# Tuning a nanobody against a bacterial DUF4258 protein

The target, a bacterial DUF4258 domain-containing protein: MTERKISAHARAQAARRGIDEATLTRIAEQPEQVVEVRPGREVRQSRIQDPTEGKGYLVRVFVDIDAGQETVITVYKTSKIAKYWRAS

The starting nanobody: EVQLVESGGGVVQPGGSLRLSCAASGFTFRIYDMAWYRQAAGIERELIASITRNGDTKYVDSVKGRFTISRDNSENTMYLQMNSLRAEDTGLYYCARLKVYGADTNYWGQGTLVTVSS

Predicted structure:
């Protein structure tokens, strides 16, 4: 089982965007989609429904994998789901 | 670095069984779809079985009912149980991590040889 670290930058970005740590961890562990940026870097992304606003968002979690170590390097939240969602 | 290492190939008589393993490293195994391909001499590599990250499986008709693909996410390992083997099953068996968006090709292992002969 690969251990996962969350960088200070990623924690700050999640806080600024209202993404709690449970949501970040869930997406990192079981994403709806994986997009490869390059060998050793990938985006793990899931659609999230905001019950208070009735509005959907895409949360994109950027993960580096090096020597069995996962590091969440940043996170991005967007209402522009169609721009990033991949048909499969 | 993505690595896929197949094992379990060998020589077996028709009607026999073999169990192949694919040990994966360098990526988060549990979130990737995986597959077995095989290649007979002089023929293009062919998909024979696939398994999604959620455990859903698909098989080509020639192996349905005889082969079972499975995965153990805690061991980062995929398996192929091959029963009722036939001479036509002879070939190199490759583990593959199926490509995701942004990737050009699958990632491949080096293959393990299965020979079905009398």
């Amino acid at each position: 089982m690969t251990e996962r670290k969350i960088s200070a930058h990623a924690r700050a970005q999640a806080a600024r965007r209202g993404i709690d740590e449970a949501t970040l961890t869930r997406i990192a562990e079981q994403p709806e989609q994986v997009v490869e940026v390059r060998p050793g870097r990938e985006v793990r992304q899931s659609r999230i429904q905001d019950p208070t606003e009735g509005k959907g968002y895409l949360v994109r979690v950027f993960v580096d994998i090096d020597a069995g170590q996962e590091t969440v390097i940043t996170v991005y939240k967007t209402s522009k789901i169609a721009k990033y969602w991949r048909a499969s | 670095e993505v690595q896929l290492v197949e094992s379990g190939g060998g020589v077996v008589q028709p009607g026999g069984s073999l169990r192949l393993s694919c040990a994966a490293s360098g990526f988060t195994f549990r979130i990737y779809d995986m597959a077995w391909y095989r290649q007979a001499a002089g023929i293009e590599r062919e998909l024979i079985a696939s398994i999604t990250r959620n455990g859903d499986t698909k098989y080509v008709d020639s192996v349905k009912g005889r082969f079972t693909i499975s995965r153990d996410n805690s061991e980062n390992t995929m398996y192929l149980q091959m029963n009722s083997l036939r001479a036509e099953d002879t070939g190199l068996y490759y583990c593959a991590r199926l490509k995701v968006y942004g990737a050009d090709t699958n990632y491949w292992g080096q293959g393990t040889l299965v020979t079905v002969s009398s």

The site centers on target strand residues E32 to E36, E42, R44 and E70, bordered by helical E29, several loops and the C-terminal tail. It mixes charged side chains with nonpolar ones such as target P31, V34 and V35. The nanobody meets it with all three binding loops, CDR1 to CDR3.

Numbering is sequential along each chain, and "the reference" means the best design so far. Nothing here has been made or tested: structures and outcomes alike are predictions.

## 1. Y101→R

With Y101→R, predicted binding goes down. This CDR3 tyrosine rests against target V35 and R86, while its backbone hydrogen-bonds to that of target E36. The variant cannot be placed reliably, but arginine would plausibly be unwelcome beside the positive R86.

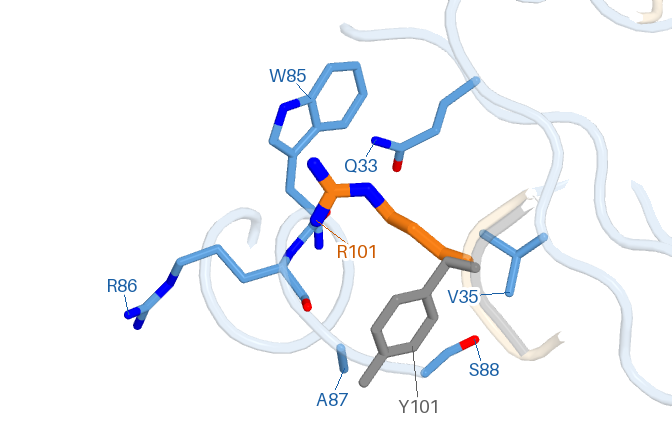
Y101→R, with the old side chain gray, the new one orange, and target residues including V35 and R86 blue. Here and below, any dashes link polar atoms that lie close in one sampled model; the text counts only contacts that most of the models share.

## 2. Y107→I

Given Y107→I, the nanobody is expected to bind less strongly. The CDR3 tyrosine hydrogen-bonds to target E36, which isoleucine's side chain cannot do. That loss is a likely cause, though the variant has no dependable pose to inspect.

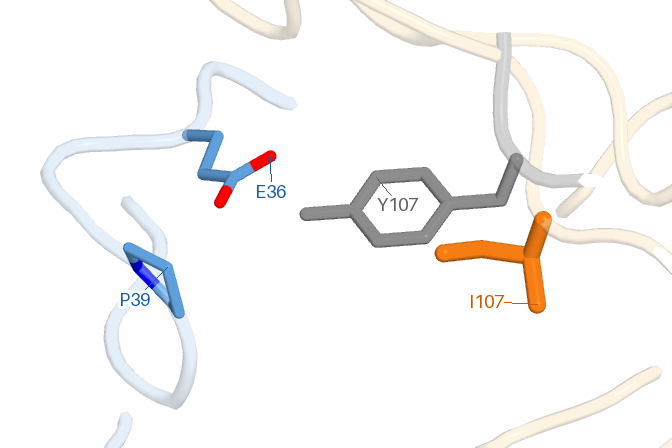
Y107→I beside target E36 and P39.

## 3. G26→N

In the prediction, G26→N outperforms the reference. The CDR1 glycine only grazes target I65, whereas asparagine settles against target A67. Binder V100 also gains contact with target V35. The added packing may explain the gain, and this design becomes the reference.

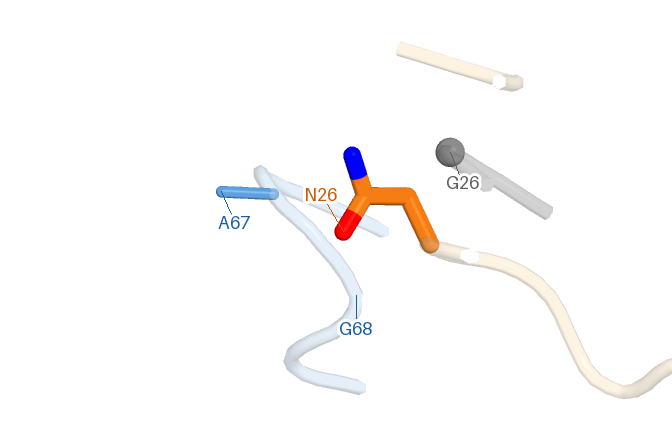
G26→N beside target A67 and G68.

## 4. N26→R

Carrying N26→R, the nanobody is predicted to bind much like the reference. Arginine leans on target A67 as asparagine does, suggesting that extra length and charge add little here. N26 stays.

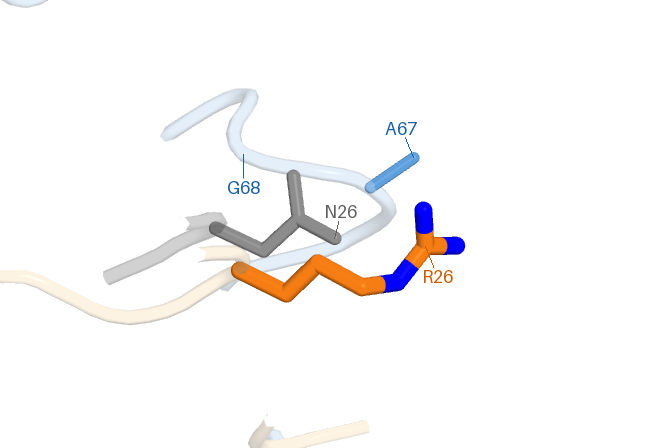
N26→R with target A67 and G68.

## 5. R97→N

Against the target, the R97→N variant is computed to perform far worse than the reference, and its placement is uncertain. This CDR3 arginine forms a salt bridge with target E36 in the starting design but only brushes it in the reference. So faint a contact hardly explains the drop; charge attraction or support for the loop may matter.

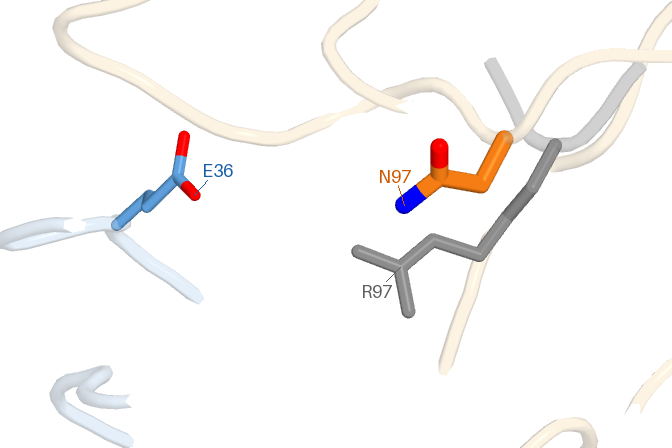
R97→N near target E36.

## 6. T28→Y

With T28→Y, predicted binding goes up sharply. In CDR1, threonine's hydrogen bond to target E70 gives way to tyrosine lying against target T2 and E29. The broad ring probably covers this patch better.

Elsewhere, binder R30 loses both an unfavorable approach to the positive target R4 and a hydrogen bond to the target E29 backbone, while binder Y32 loses contact with target V34. This design becomes the reference, carrying N26 and Y28.

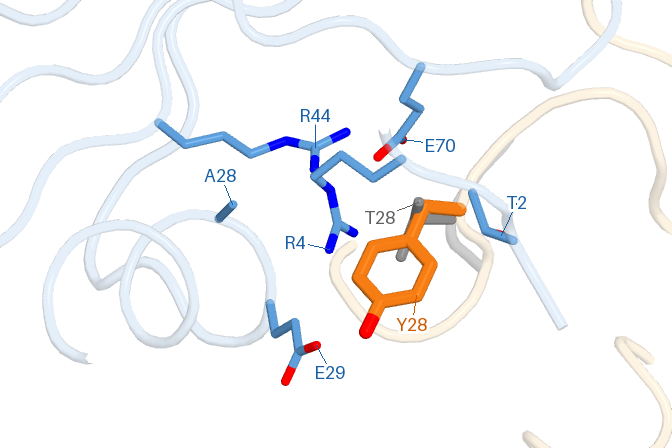
T28→Y among target T2, R4, E29, R44 and E70.

## 7. A103→N

If the nanobody takes A103→N, it is expected to bind less strongly. The CDR3 alanine sits against target E36, and asparagine keeps that contact and adds a hydrogen bond. Binder Y28 and Y32 also gain contact with target R44 and V34, respectively. These gains leave the decline unexplained.

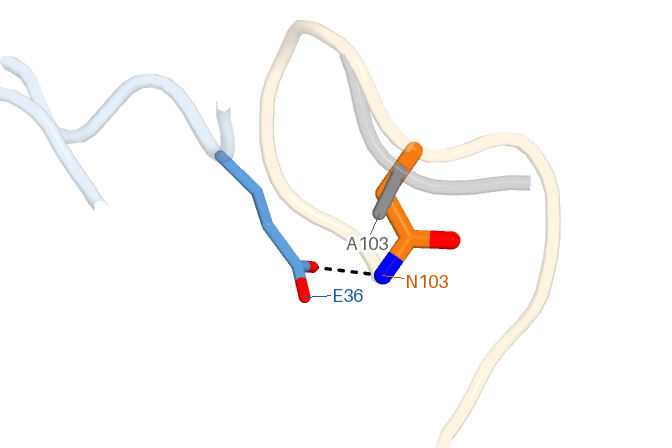
A103→N beside target E36.

## 8. F27→E

As modelled, F27→E falls far below the reference and has no reliable placement. The CDR1 phenylalanine scarcely reaches target G68, so direct contact explains little. Its ring may instead brace the loop from within, a job that suits a charged glutamate poorly.

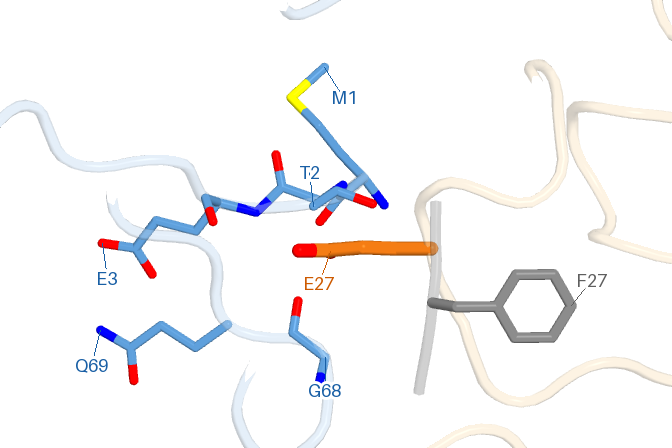
F27→E laid onto the reference pose, near target T2, E3 and G68.

## 9. Y28→E

Carrying Y28→E, the nanobody is predicted to be a far weaker binder. The ring's packing against target T2 and E29 is gone, and glutamate only skims target T2, R4, R44 and E70. It forms no salt bridge with either arginine, and the nearby target glutamates may repel it.

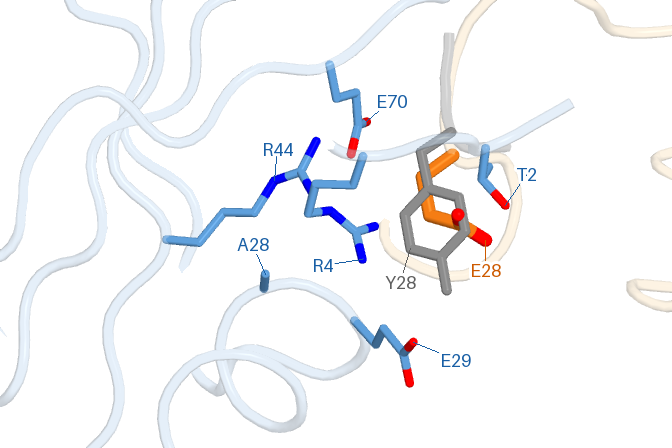
Y28→E among target T2, R4, E29, R44 and E70.

## 10. Y101→I

The Y101→I variant performs worse than the reference in the prediction. Isoleucine keeps the contacts with target V35 and R86 and the backbone pairing with target E36. It loses the hydrogen bonds that tyrosine now makes to the backbone of target A87 and S88, suggesting that reaching the tail matters.

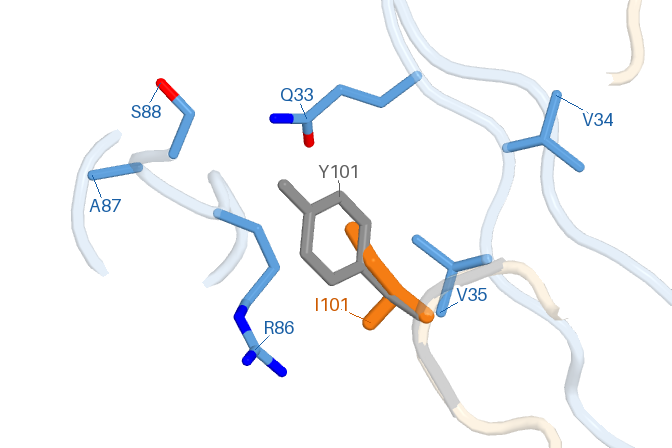
Y101→I with target V35, R86, A87 and S88.

## 11. I31→V

With I31→V, computed binding drops steeply. The CDR1 isoleucine spans target P31 and R44, while valine, one carbon smaller, holds only P31. Binder Y32 gains packing against target E42, but binder N26 loses its packing with target A67, and binder Y107 its hydrogen bond to target E36. A small trim seems to unsettle the wider interface.

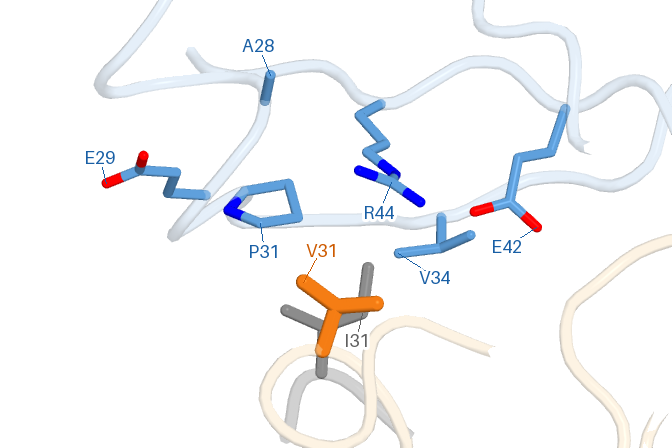
I31→V among target P31, V34, E42 and R44.

## 12. R53→L

Given R53→L, the nanobody is expected to bind less strongly. This CDR2 arginine hydrogen-bonds to the backbone of target P31 and E32. Leucine has no side-chain donor and makes only glancing contact with P31, which probably accounts for the loss.

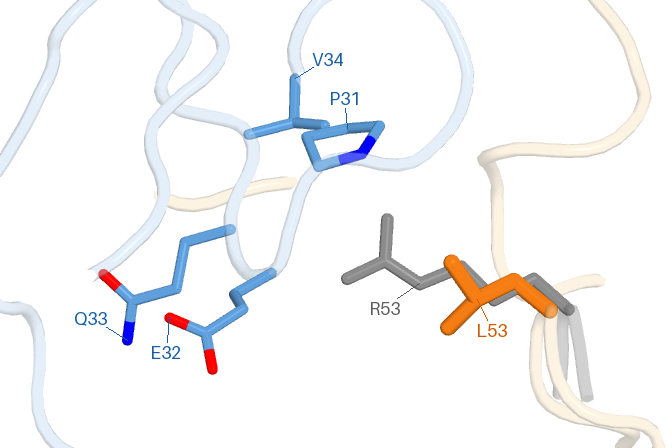
R53→L beside target P31, E32, Q33 and V34.

## 13. A103→K

In the model, A103→K underperforms the reference. Lysine rests against target E36 as alanine does. Binder Y28 and Y32 gain contact with target R44 and V34, and binder R97 gains a salt bridge to E36. Again the contacts offer no explanation, though both replacements suggest that this spot prefers a small residue.

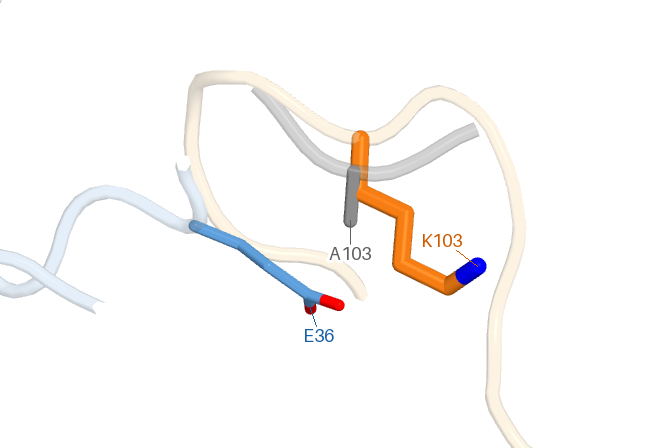
A103→K beside target E36.

## 14. Y32→K

Carrying Y32→K, the nanobody is predicted to bind about as well as the reference. A hydrogen bond from CDR1 to target E42 becomes a salt bridge, apparently a fair trade. Binder Y28 adds a hydrogen bond to the target E29 backbone, and target E36 gains a salt bridge from binder R97 and packing from binder Y107. With no clear net benefit, Y32 stays.

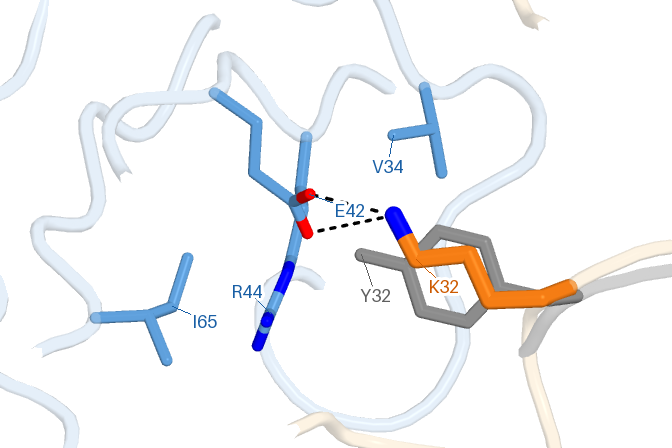
Y32→K among target V34, E42, R44 and I65.

## 15. Y32→D

Against the target, Y32→D is computed to perform far worse than the reference, and no trustworthy pose emerges. Tyrosine and lysine can both donate a hydrogen bond to target E42. Aspartate would instead face it with a like charge, so repulsion is a likely cause.

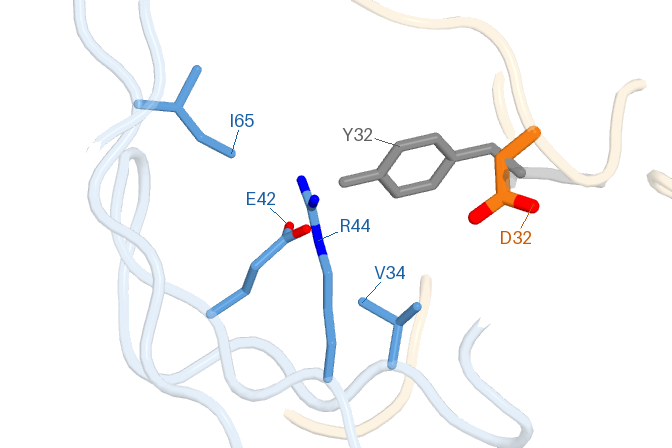
Y32→D laid onto the reference pose, near target V34, E42 and R44.

## 16. Y101→F

With Y101→F, predicted binding stays about level. Phenylalanine keeps the contacts with target V35, E36 and R86, and lies against target A87 and S88 in place of hydrogen-bonding to them. Taken with arginine and isoleucine, this suggests that the ring matters more than its hydroxyl. Y101 stays.

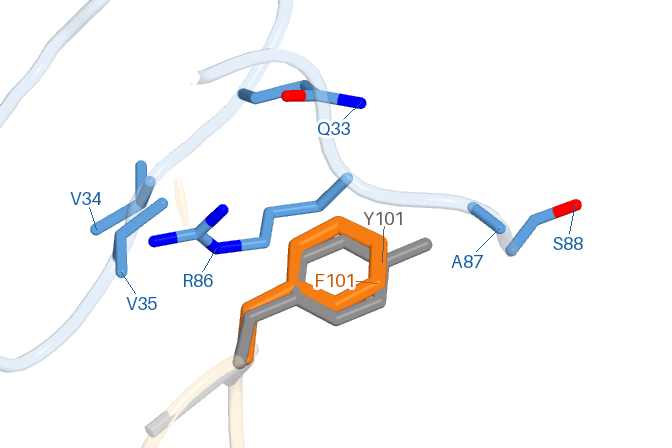
Y101→F with target V35, R86, A87 and S88.

## 17. Y28→N

If the nanobody takes Y28→N, it is expected to bind less strongly. Tyrosine's packing against target T2 and E29 gives way to faint contacts with target R4, A28, E29, R44 and E70, although binder Y32 regains target V34. Like threonine and glutamate, asparagine probably offers too little surface to match the ring.

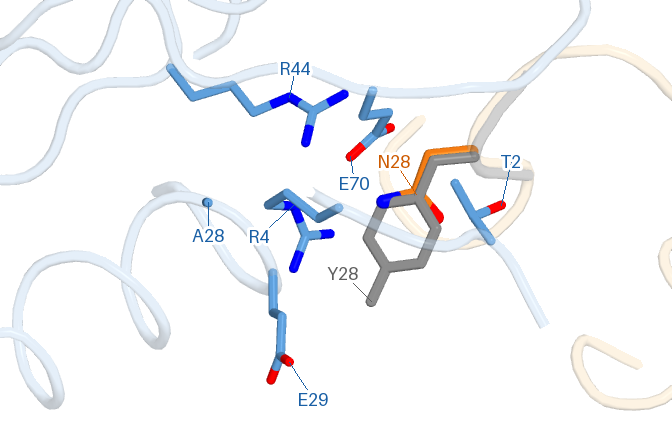
Y28→N among target T2, R4, E29, R44 and E70.

## 18. N26→L

As modelled, N26→L performs like the reference. Asparagine contacts target A67 and shares a backbone hydrogen bond with target G68; leucine loses that bond but nestles against both. Asparagine, arginine and leucine seem interchangeable here, and N26 stays.

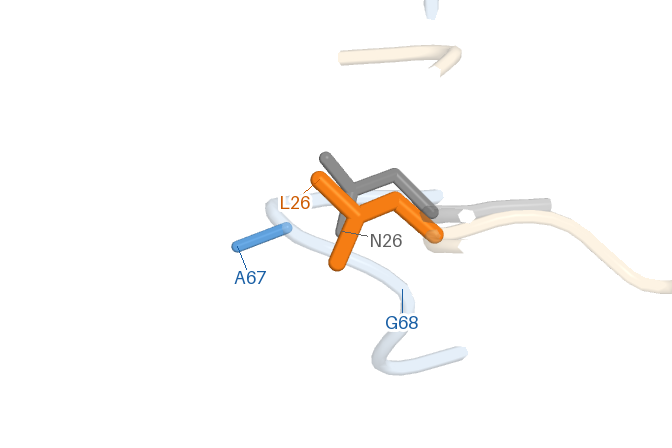
N26→L beside target A67 and G68.

## What this target wants

The best design is design 6, carrying G26→N + T28→Y: EVQLVESGGGVVQPGGSLRLSCAASNFYFRIYDMAWYRQAAGIERELIASITRNGDTKYVDSVKGRFTISRDNSENTMYLQMNSLRAEDTGLYYCARLKVYGADTNYWGQGTLVTVSS

It is predicted to bind far better than the starting nanobody, with moderate confidence in the modelled interface.

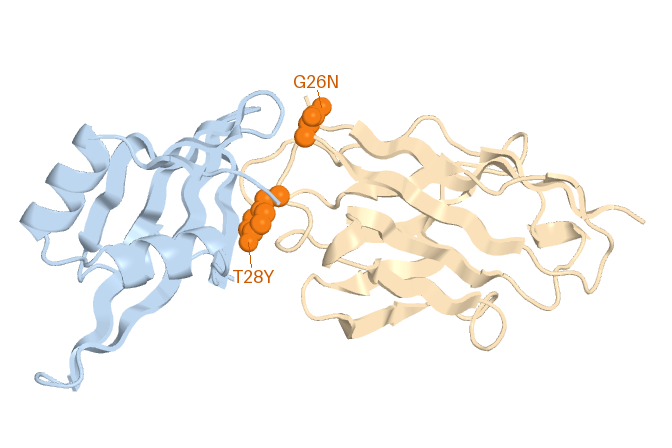
The final complex, with the target pale blue, the binder pale orange, and the changed side chains N26 and Y28 as orange spheres.

In CDR1, the predictions favor a side chain over glycine at 26, beside target A67, and tyrosine at 28, against target T2 and E29. They favor isoleucine at 31 to span target P31 and R44, and a hydrogen-bond donor at 32, tyrosine or lysine, for target E42. In CDR2, they favor arginine at 53 to engage the target backbone.

In CDR3, the modelled interface centers on target E36, which meets binder V100, a small A103, Y107 and the backbone of 101. Position 101 does best with an aromatic ring reaching from target V35 to the tail.

The predictions argue against acidic residues at binder positions 27, 28 and 32, against trimming I31, and against larger polar residues at 103. They also favor keeping binder F27 and R97, whose replacements are costly even though both make little contact with the target.